Engineer: The target is the bacterial ribosomal processing cysteine protease Prp, possibly just one domain of it: MTRVVYKKNHGHYFECTGHSNYDQNGKDLVCAAVSTLCCTLANSLMEKGIEPIAYEDGAVVIRTSEEDLETSTIFHTVMIGFDCLAEQYGDYIEIF

The starting binder is a 112-residue nanobody: EVQLVESGGGLVQAGGSLRLSCVASGIDADVINMAWYRQPPGNERDWVATILPGSSNLADSVKGRFTVSRDNAKNTLYLQMNSLEPEDTATYYCWDIRENIWGQGTLVTVSS

Computed backbone of the complex, before any changes:
């Protein structure tokens, strides 16, 4: 089960755990999609100078106090992606 | 309305040990995604340790001397500091990463 947490509290908080780039079963499709969304979020933010707290296999954790429109739009867009994924694969991904 | 309170700081001689505590309180308070930072006198805040579910990491300068841990039943984060050196002198802060809340800090002074 992939667990995704997003909070908009004095900035933005994002956490994704339980995802993997090496699953061999039907979860490969979900793991690939989750990894792509996490990579998109993390790299878009790093281009703005926002460094993840953790960005490795099994854990992506991002906290920023930035609340500008561009940063907020990046989080919003990626979270729409996670919502779409959870709608199709709710047995494999849970969003909090 | 999560609140964090650090304690356990004080004056200790080089080579000594201290254990810092950070108690989280408030509705839905927890100590799941936490970090320790320190601010030496006249300097910027430096990262010391992070603890996440299933992992922890410490700054190279304190590896082997400091240990980070938590007790979820007590909503308490700990920093065990051994073999203290004068350069460890700082105000130590805990940080709730999810809620973006900092404690007030506890002062550690290591004398030579």

How does it sit on the target?

Analyst: It has no reliable placement. All structures and binding effects here are a model's presumably reasonable estimates, not measurements. Numbering runs sequentially along each chain rather than by an antibody scheme, and every change is in the binder.

Engineer: Is N33D+N100D predicted to be a stronger binder?

Analyst: No, a weaker one. It adds negative charge to CDR1 and CDR3, but neither version docks convincingly, so contacts can't explain the decline.

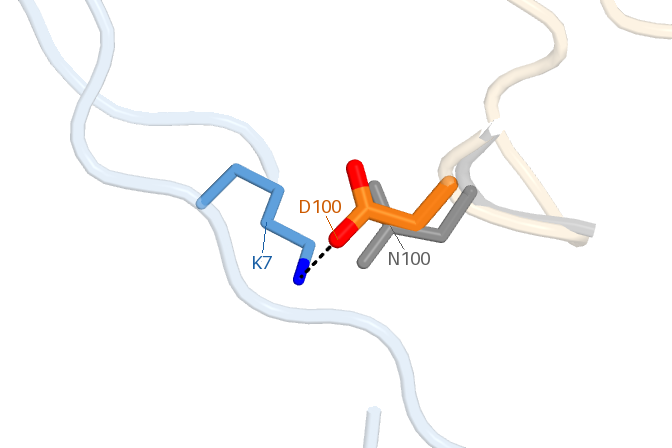
N100D near target K7, with the old binder laid onto the new pose; old side chains are gray, new ones orange and target residues blue. Only one of the repeated predictions is pictured each time, with dashes for its possible hydrogen bonds; a bond that most other predictions lack is treated as absent in the text.

Engineer: Does L52D+I97Y+R98I make the modelled binder less effective?

Analyst: Yes, less effective. CDR2 trades a hydrophobic side chain for an acid, while CDR3 gains a ring and loses a positive charge. The placement remains uncertain.

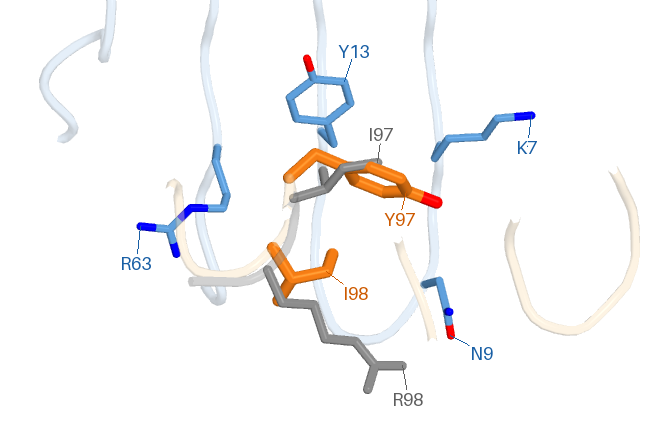
R98I and I97Y with target K7, N9, Y13 and R63, the old binder overlaid on the new pose.

Engineer: What would you anticipate from I97G+R98W+E99R?

Analyst: A decline in predicted binding. CDR3 gets a flexible glycine, a bulky tryptophan and a charge reversal, with no dependable interface to interpret.

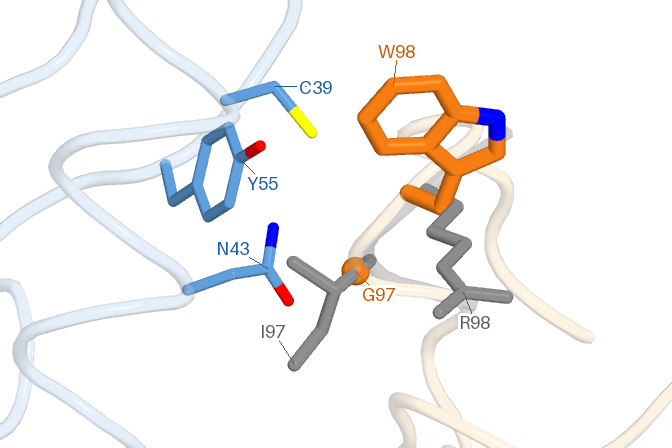
R98W and I97G with target C39, N43 and Y55, the old binder overlaid on the new pose.

Engineer: If we swap in I97V+E99D+N100Q, does the modelled hold differ?

Analyst: Yes, it weakens. These conservative CDR3 changes each add or remove just one carbon, and the binder still finds no clear site.

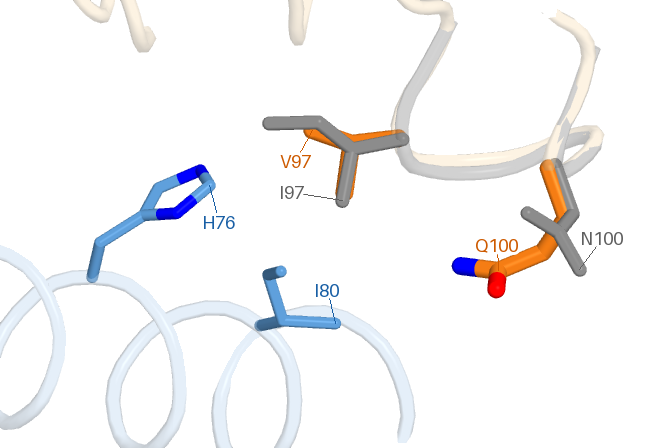
I97V and N100Q with target H76 and I80, the old binder overlaid on the new pose.

Engineer: Rank W95I+I97V+R98H against the running best.

Analyst: The running best, still the starting design, is predicted to bind more strongly. Three CDR3 side chains shrink, but without a trustworthy pose the cause is unclear.

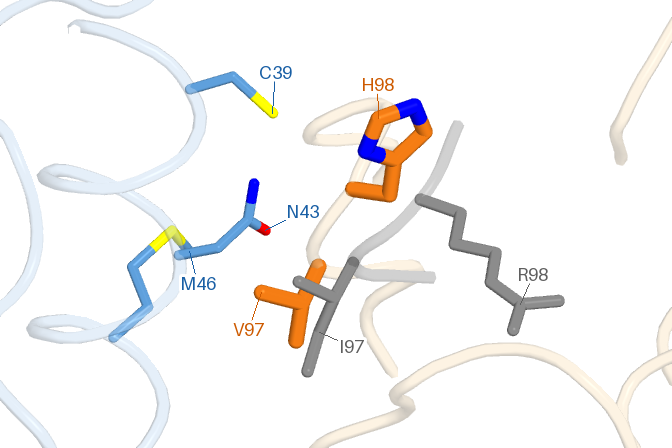
R98H and I97V with target C39, N43 and M46, the old binder overlaid on the new pose.

Engineer: Is predicted binding preserved, improved or reduced following A29S+G54N+N57K?

Analyst: Improved, so this becomes the running best. A defined pose appears, with binder I97 in CDR3 resting on target Y13, I53 and R63, all strand residues. None of the new side chains, S29 in CDR1 or N54 and K57 in CDR2, touches the target consistently. They may act through loop shape, but their effects can't be separated.

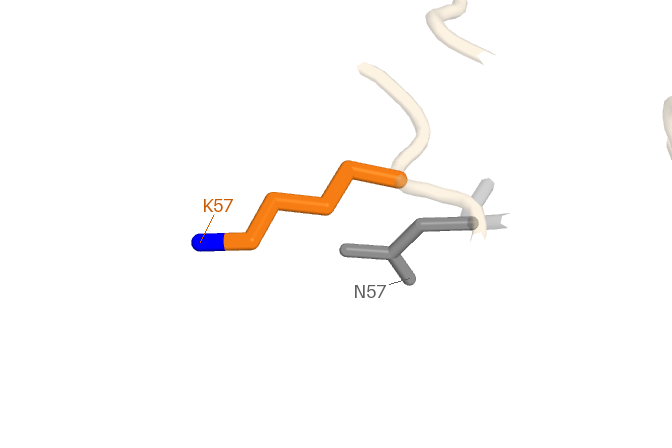
N57K, with no target residue close enough to draw.

Engineer: Is S55A+I97N expected to bind more strongly?

Analyst: No, far more weakly, and the pose becomes uncertain again. Binder S55 only grazes target E56, whereas I97 packs against three residues and forms a backbone hydrogen bond with target R63. Putting a polar amide on that largely hydrophobic patch is the likelier cause.

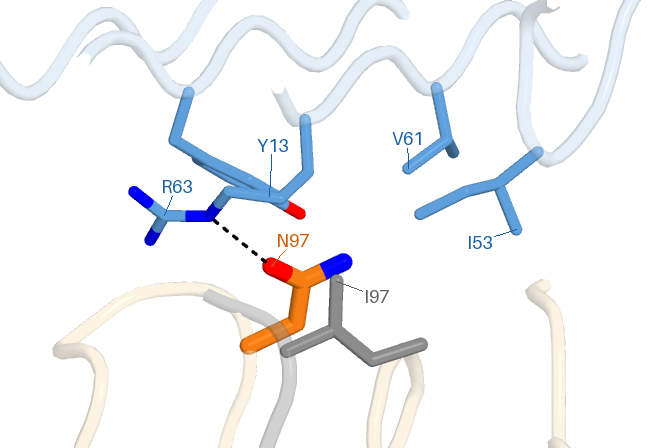
I97N with target Y13, I53, V61 and R63.

Engineer: Does N33V+M34A make the binder less effective in the model?

Analyst: No, far more effective, and both CDR1 changes carry forward. Binder N33 hydrogen-bonds to target Y13 and E15, while V33 merely brushes those two and V61. Position 34 has no stable contact either way. Elsewhere, binder P53 gains packing on target T17 and R98 on V5, and K57 hydrogen-bonds to the backbone of target I53. The pair may let the other loops settle better, which would outweigh the lost hydrogen bonds.

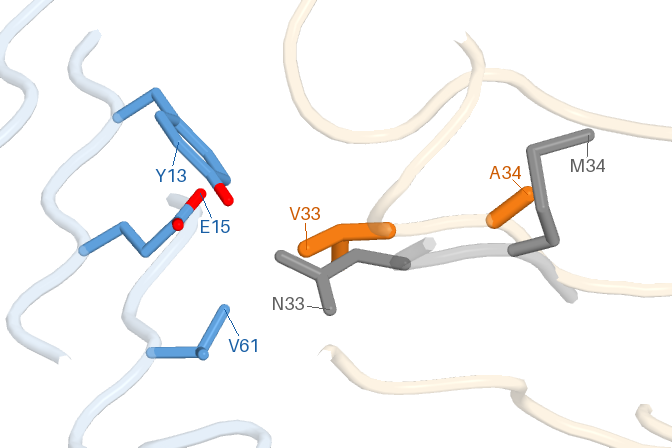
N33V and M34A with target Y13, E15 and V61.

Engineer: What outcome would you expect from L52I+I97Y?

Analyst: A computed decline. Binder I52 adds target I53 to the A54 contact that leucine makes, and Y97 keeps isoleucine's partners. Binder S29 and I32 gain contacts too. However, binder R98 loses its backbone hydrogen bond with target R63, and P53 leaves T17. The larger ring or the altered branching may nudge the loops out of position.

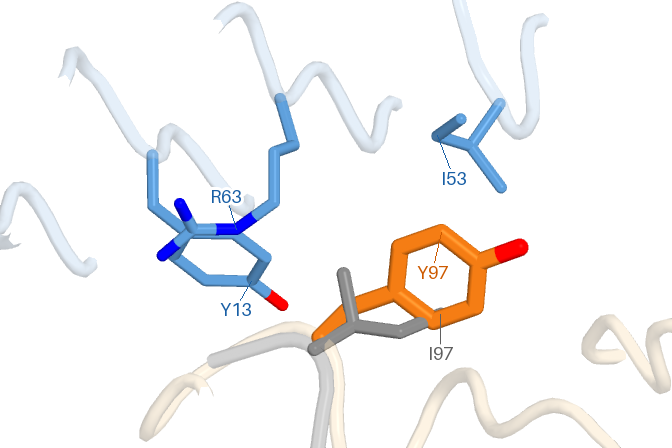
I97Y with target Y13, I53 and R63.

Engineer: With K57T+N100D, does the predicted hold on the target change?

Analyst: Yes, it loosens. Binder T57 lacks lysine's hydrogen bond to the target I53 backbone, plausibly because it is too short. D100 stays against target R63 but exchanges a bond to the N9 backbone for contact with H10. Binder L52 and R98 also lose packing, so an acid near that arginine is no automatic gain.

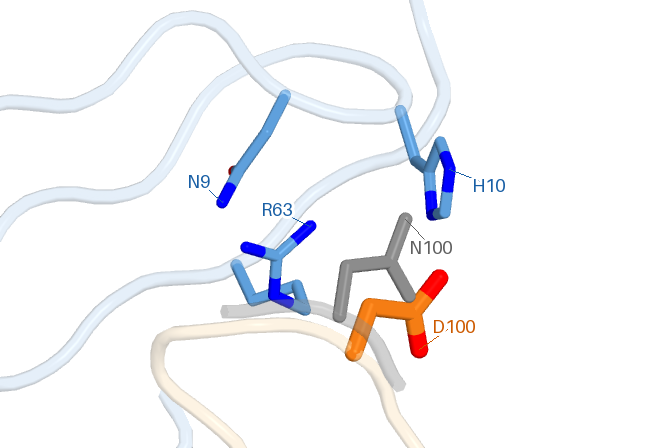
N100D with target N9, H10 and R63.

Engineer: Which is predicted to bind more strongly, I97L+R98N+N100F or the running best?

Analyst: The running best, by far, and the mutant has no reliable pose. Binder R98 forms a salt bridge with target E15, packs on V5, K7 and Y13, and makes backbone hydrogen bonds with N9 and R63. Asparagine has neither its charge nor its reach. Positions 97 and 100 also touch the target, so all three changes may contribute.

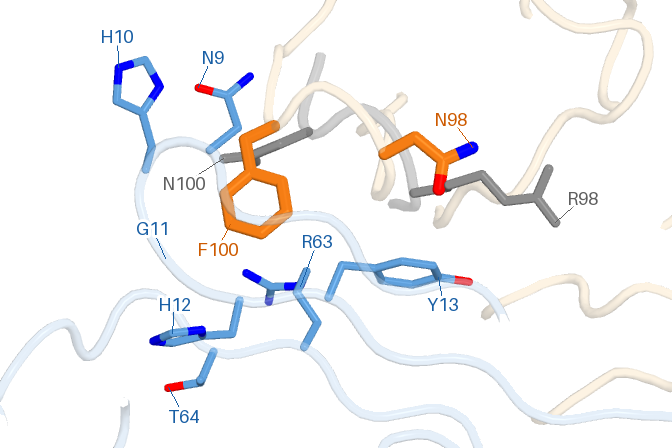
R98N and N100F with target residues including N9, H10, Y13 and R63.

Engineer: Does P53T+N54L+K57R preserve, improve or reduce computed binding?

Analyst: It reduces it greatly, leaving no settled pose. In the running best, binder P53 lies on target T17, N54 skims G58, and K57 bonds to the I53 backbone. Arginine keeps the charge, but losing proline's rigidity and exposing a leucine could unsettle CDR2.

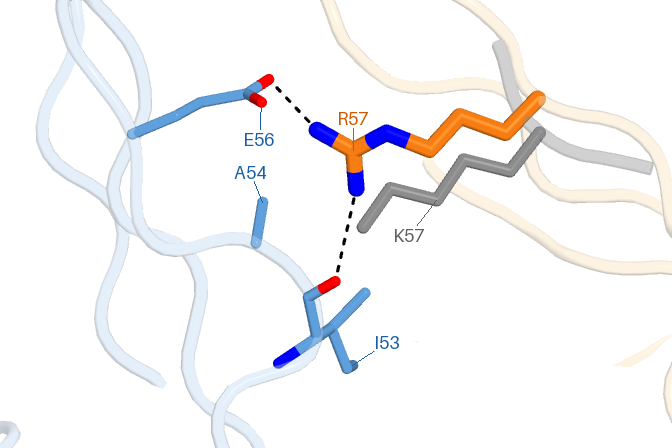
K57R with target I53, A54 and E56.

Engineer: Is V31L+I32E+S56T a stronger binder in the predictions?

Analyst: Yes, stronger, and it is the new running best. These CDR1 and CDR2 positions make no lasting target contact before or after, so the effect looks indirect. Binder W95 now packs on target I53, E99 hydrogen-bonds to N9, and N100 bonds to the H10 backbone. In exchange, binder P53 leaves target T17, and R98 leaves V5 and K7.

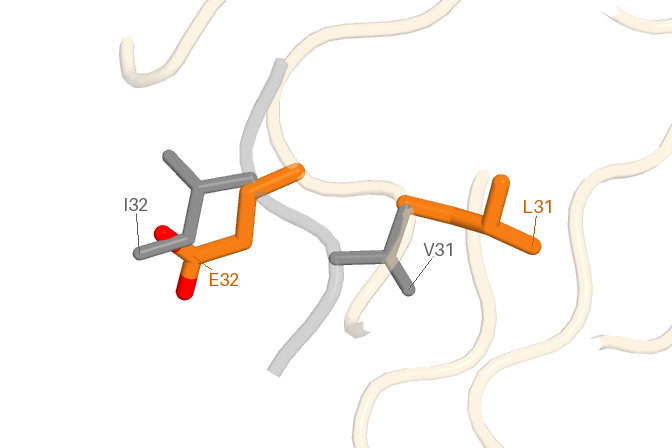
I32E and V31L, with no target residue near enough to show.

Engineer: Does T50F+I97D+N100L leave the binder less effective, as modelled?

Analyst: Yes, much less, and the pose shifts. Binder T50 scarcely reaches target I53, but F50 covers Y13, I53 and V61, partly taking over the site of I97. D97 instead pairs with target R3 while sitting near the like-charged E15. L100 packs on target K7, giving up asparagine's hydrogen bonds to H10 and S65. Binder L52 and W95 lose packing too. The new contacts apparently can't replace the original CDR3 fit.

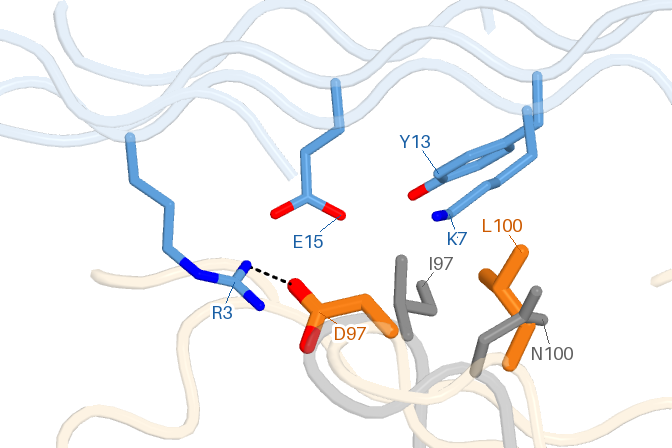
I97D and N100L with target R3, K7, Y13 and E15, the old binder overlaid on the new pose.

Engineer: If you tried L52N+W95Y+R98K, what would you anticipate?

Analyst: A large predicted decline. Binder L52 packs on target A54 and V61, and W95 on I53 and R63, whereas their more polar replacements make only glancing contact. K98 keeps the E15 salt bridge and backbone bonds but approaches the positive target R3. Binder N100 also loses H10 and R63. Despite some CDR2 gains, the lost packing probably matters, and retaining the salt bridge isn't enough.

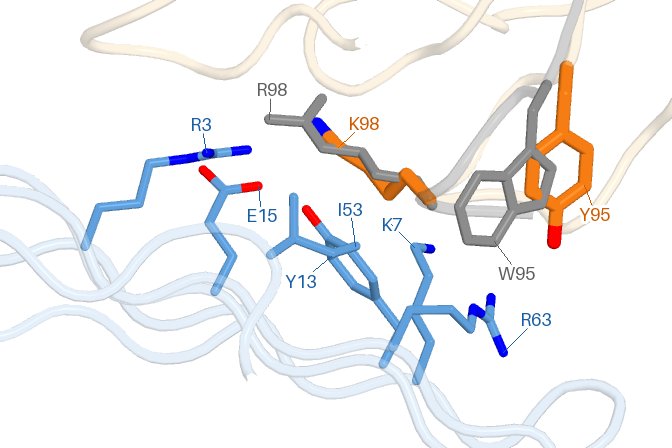
R98K and W95Y with target R3, K7, Y13, E15, I53 and R63.

Engineer: Swap in V33I+S55I+N100G. Is the computed hold any different?

Analyst: Yes, it slackens. Binder I33 packs more closely on target E15 and V61 than valine, and position 55 remains peripheral. Glycine at 100 gives up hydrogen bonds to the target loop residues H10 and S65, and binder E99 loses its bond to N9. That frayed edge may cost more than the extra packing returns.

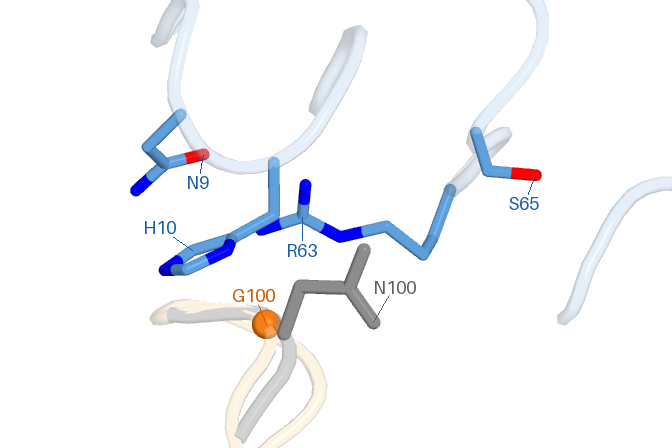
N100G with target N9, H10, R63 and S65.

Engineer: How does T50D+N100A rank against the running best?

Analyst: The running best has the stronger predicted binding. Binder position 50 only brushes target I53 either way, though it now brings a charge near that hydrophobic residue. A100 keeps packing on target H10 but loses R63 and both hydrogen bonds. Binder W95 leaves target I53 as CDR2 contacts rearrange. This again suggests that the amide at 100 is useful.

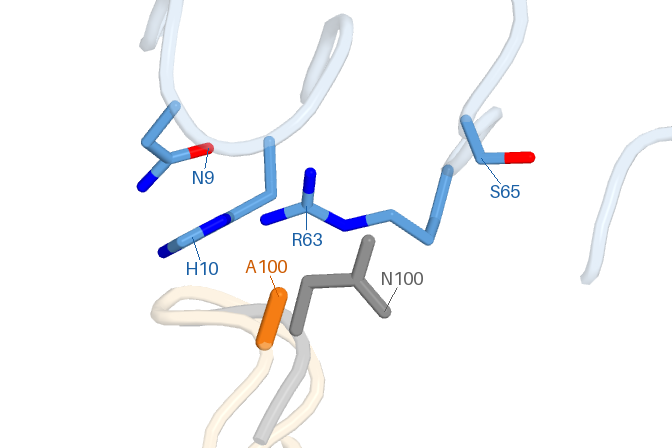
N100A with target N9, H10, R63 and S65.

Engineer: After S55Y+I97T, is modelled binding preserved, improved or reduced?

Analyst: Sharply reduced, with no dependable pose. Threonine branches like isoleucine, but it is smaller and offers a hydroxyl to the patch formed by target Y13, I53 and R63. That is a plausible cause, although a bulky tyrosine at binder position 55, near target E56, could also interfere.

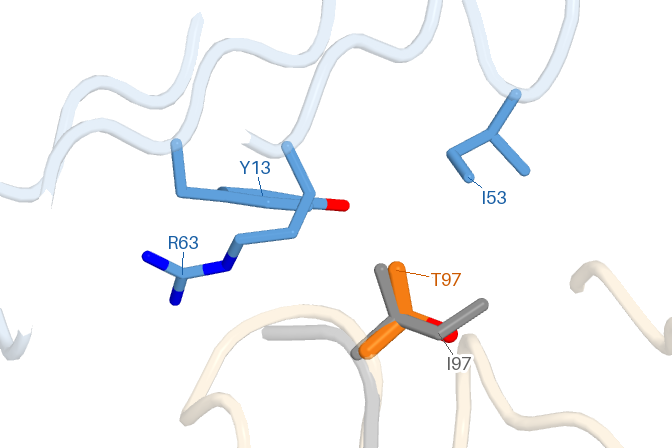
I97T with target Y13, I53 and R63, the mutant laid onto the earlier design's pose.

Engineer: Is V33I+E99Y predicted to be the stronger binder?

Analyst: No, it is far weaker. Binder I33 again packs on target E15 and V61. Y99 makes no consistent contact, forfeiting glutamate's salt bridge with target K7 and hydrogen bond to N9. Binder I97 also loses packing on Y13 and R63, and R98 its backbone bond with N9. Glutamate may therefore help anchor its neighbours, though V33I is never tested alone.

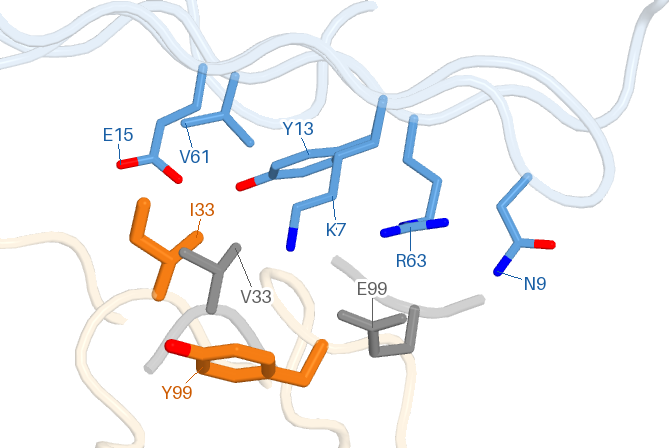
V33I and E99Y with target K7, N9, Y13, E15, V61 and R63.

Engineer: Which design is best overall?

Analyst: The one carrying A29S+V31L+I32E+N33V+M34A+G54N+S56T+N57K: EVQLVESGGGLVQAGGSLRLSCVASGIDSDLEVAAWYRQPPGNERDWVATILPNSTKLADSVKGRFTVSRDNAKNTLYLQMNSLEPEDTATYYCWDIRENIWGQGTLVTVSS

It is predicted to bind far better than the start, with a confidently modelled interface. Every retained change lies in CDR1 or CDR2, yet the unchanged CDR3 makes most of the contacts.

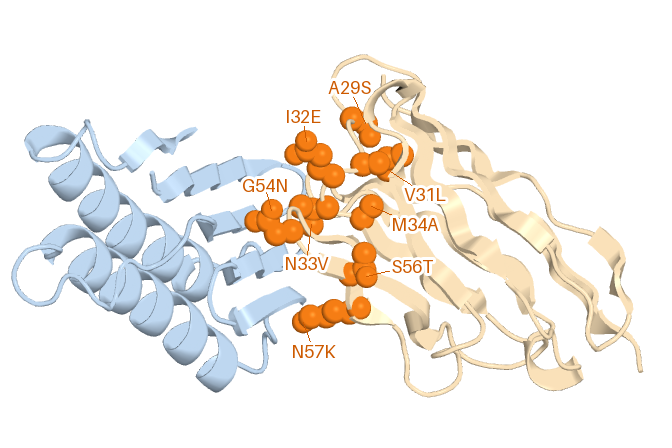
The final complex, with the target pale blue, the binder pale orange and side chains that differ from the start as orange spheres.

Engineer: So what does this target want from a binder?

Analyst: The predictions favor hydrophobic packing on its strands, flanked by matched polar groups. Binder I97 supplies a branched, nonpolar side chain for target Y13, I53 and R63. The large ring of W95 covers I53 and R63, and L52 covers A54 and V61.

Beside these, binder R98 offers a long positive side chain to target E15, along with backbone bonds to N9 and R63. E99 offers an acid to K7 and N9, and N100 a small amide at the H10 and S65 loops. In CDR1, the predictions favor the small V33 and A34 together.

They disfavor polar or aromatic replacements at 97, reduced packing at 52 and 95, and loss of the charges at 98 and 99 or the amide at 100. Because the changes come in groups, these individual preferences remain inferences. The computed gains come from keeping CDR3 intact and adjusting the loops around it.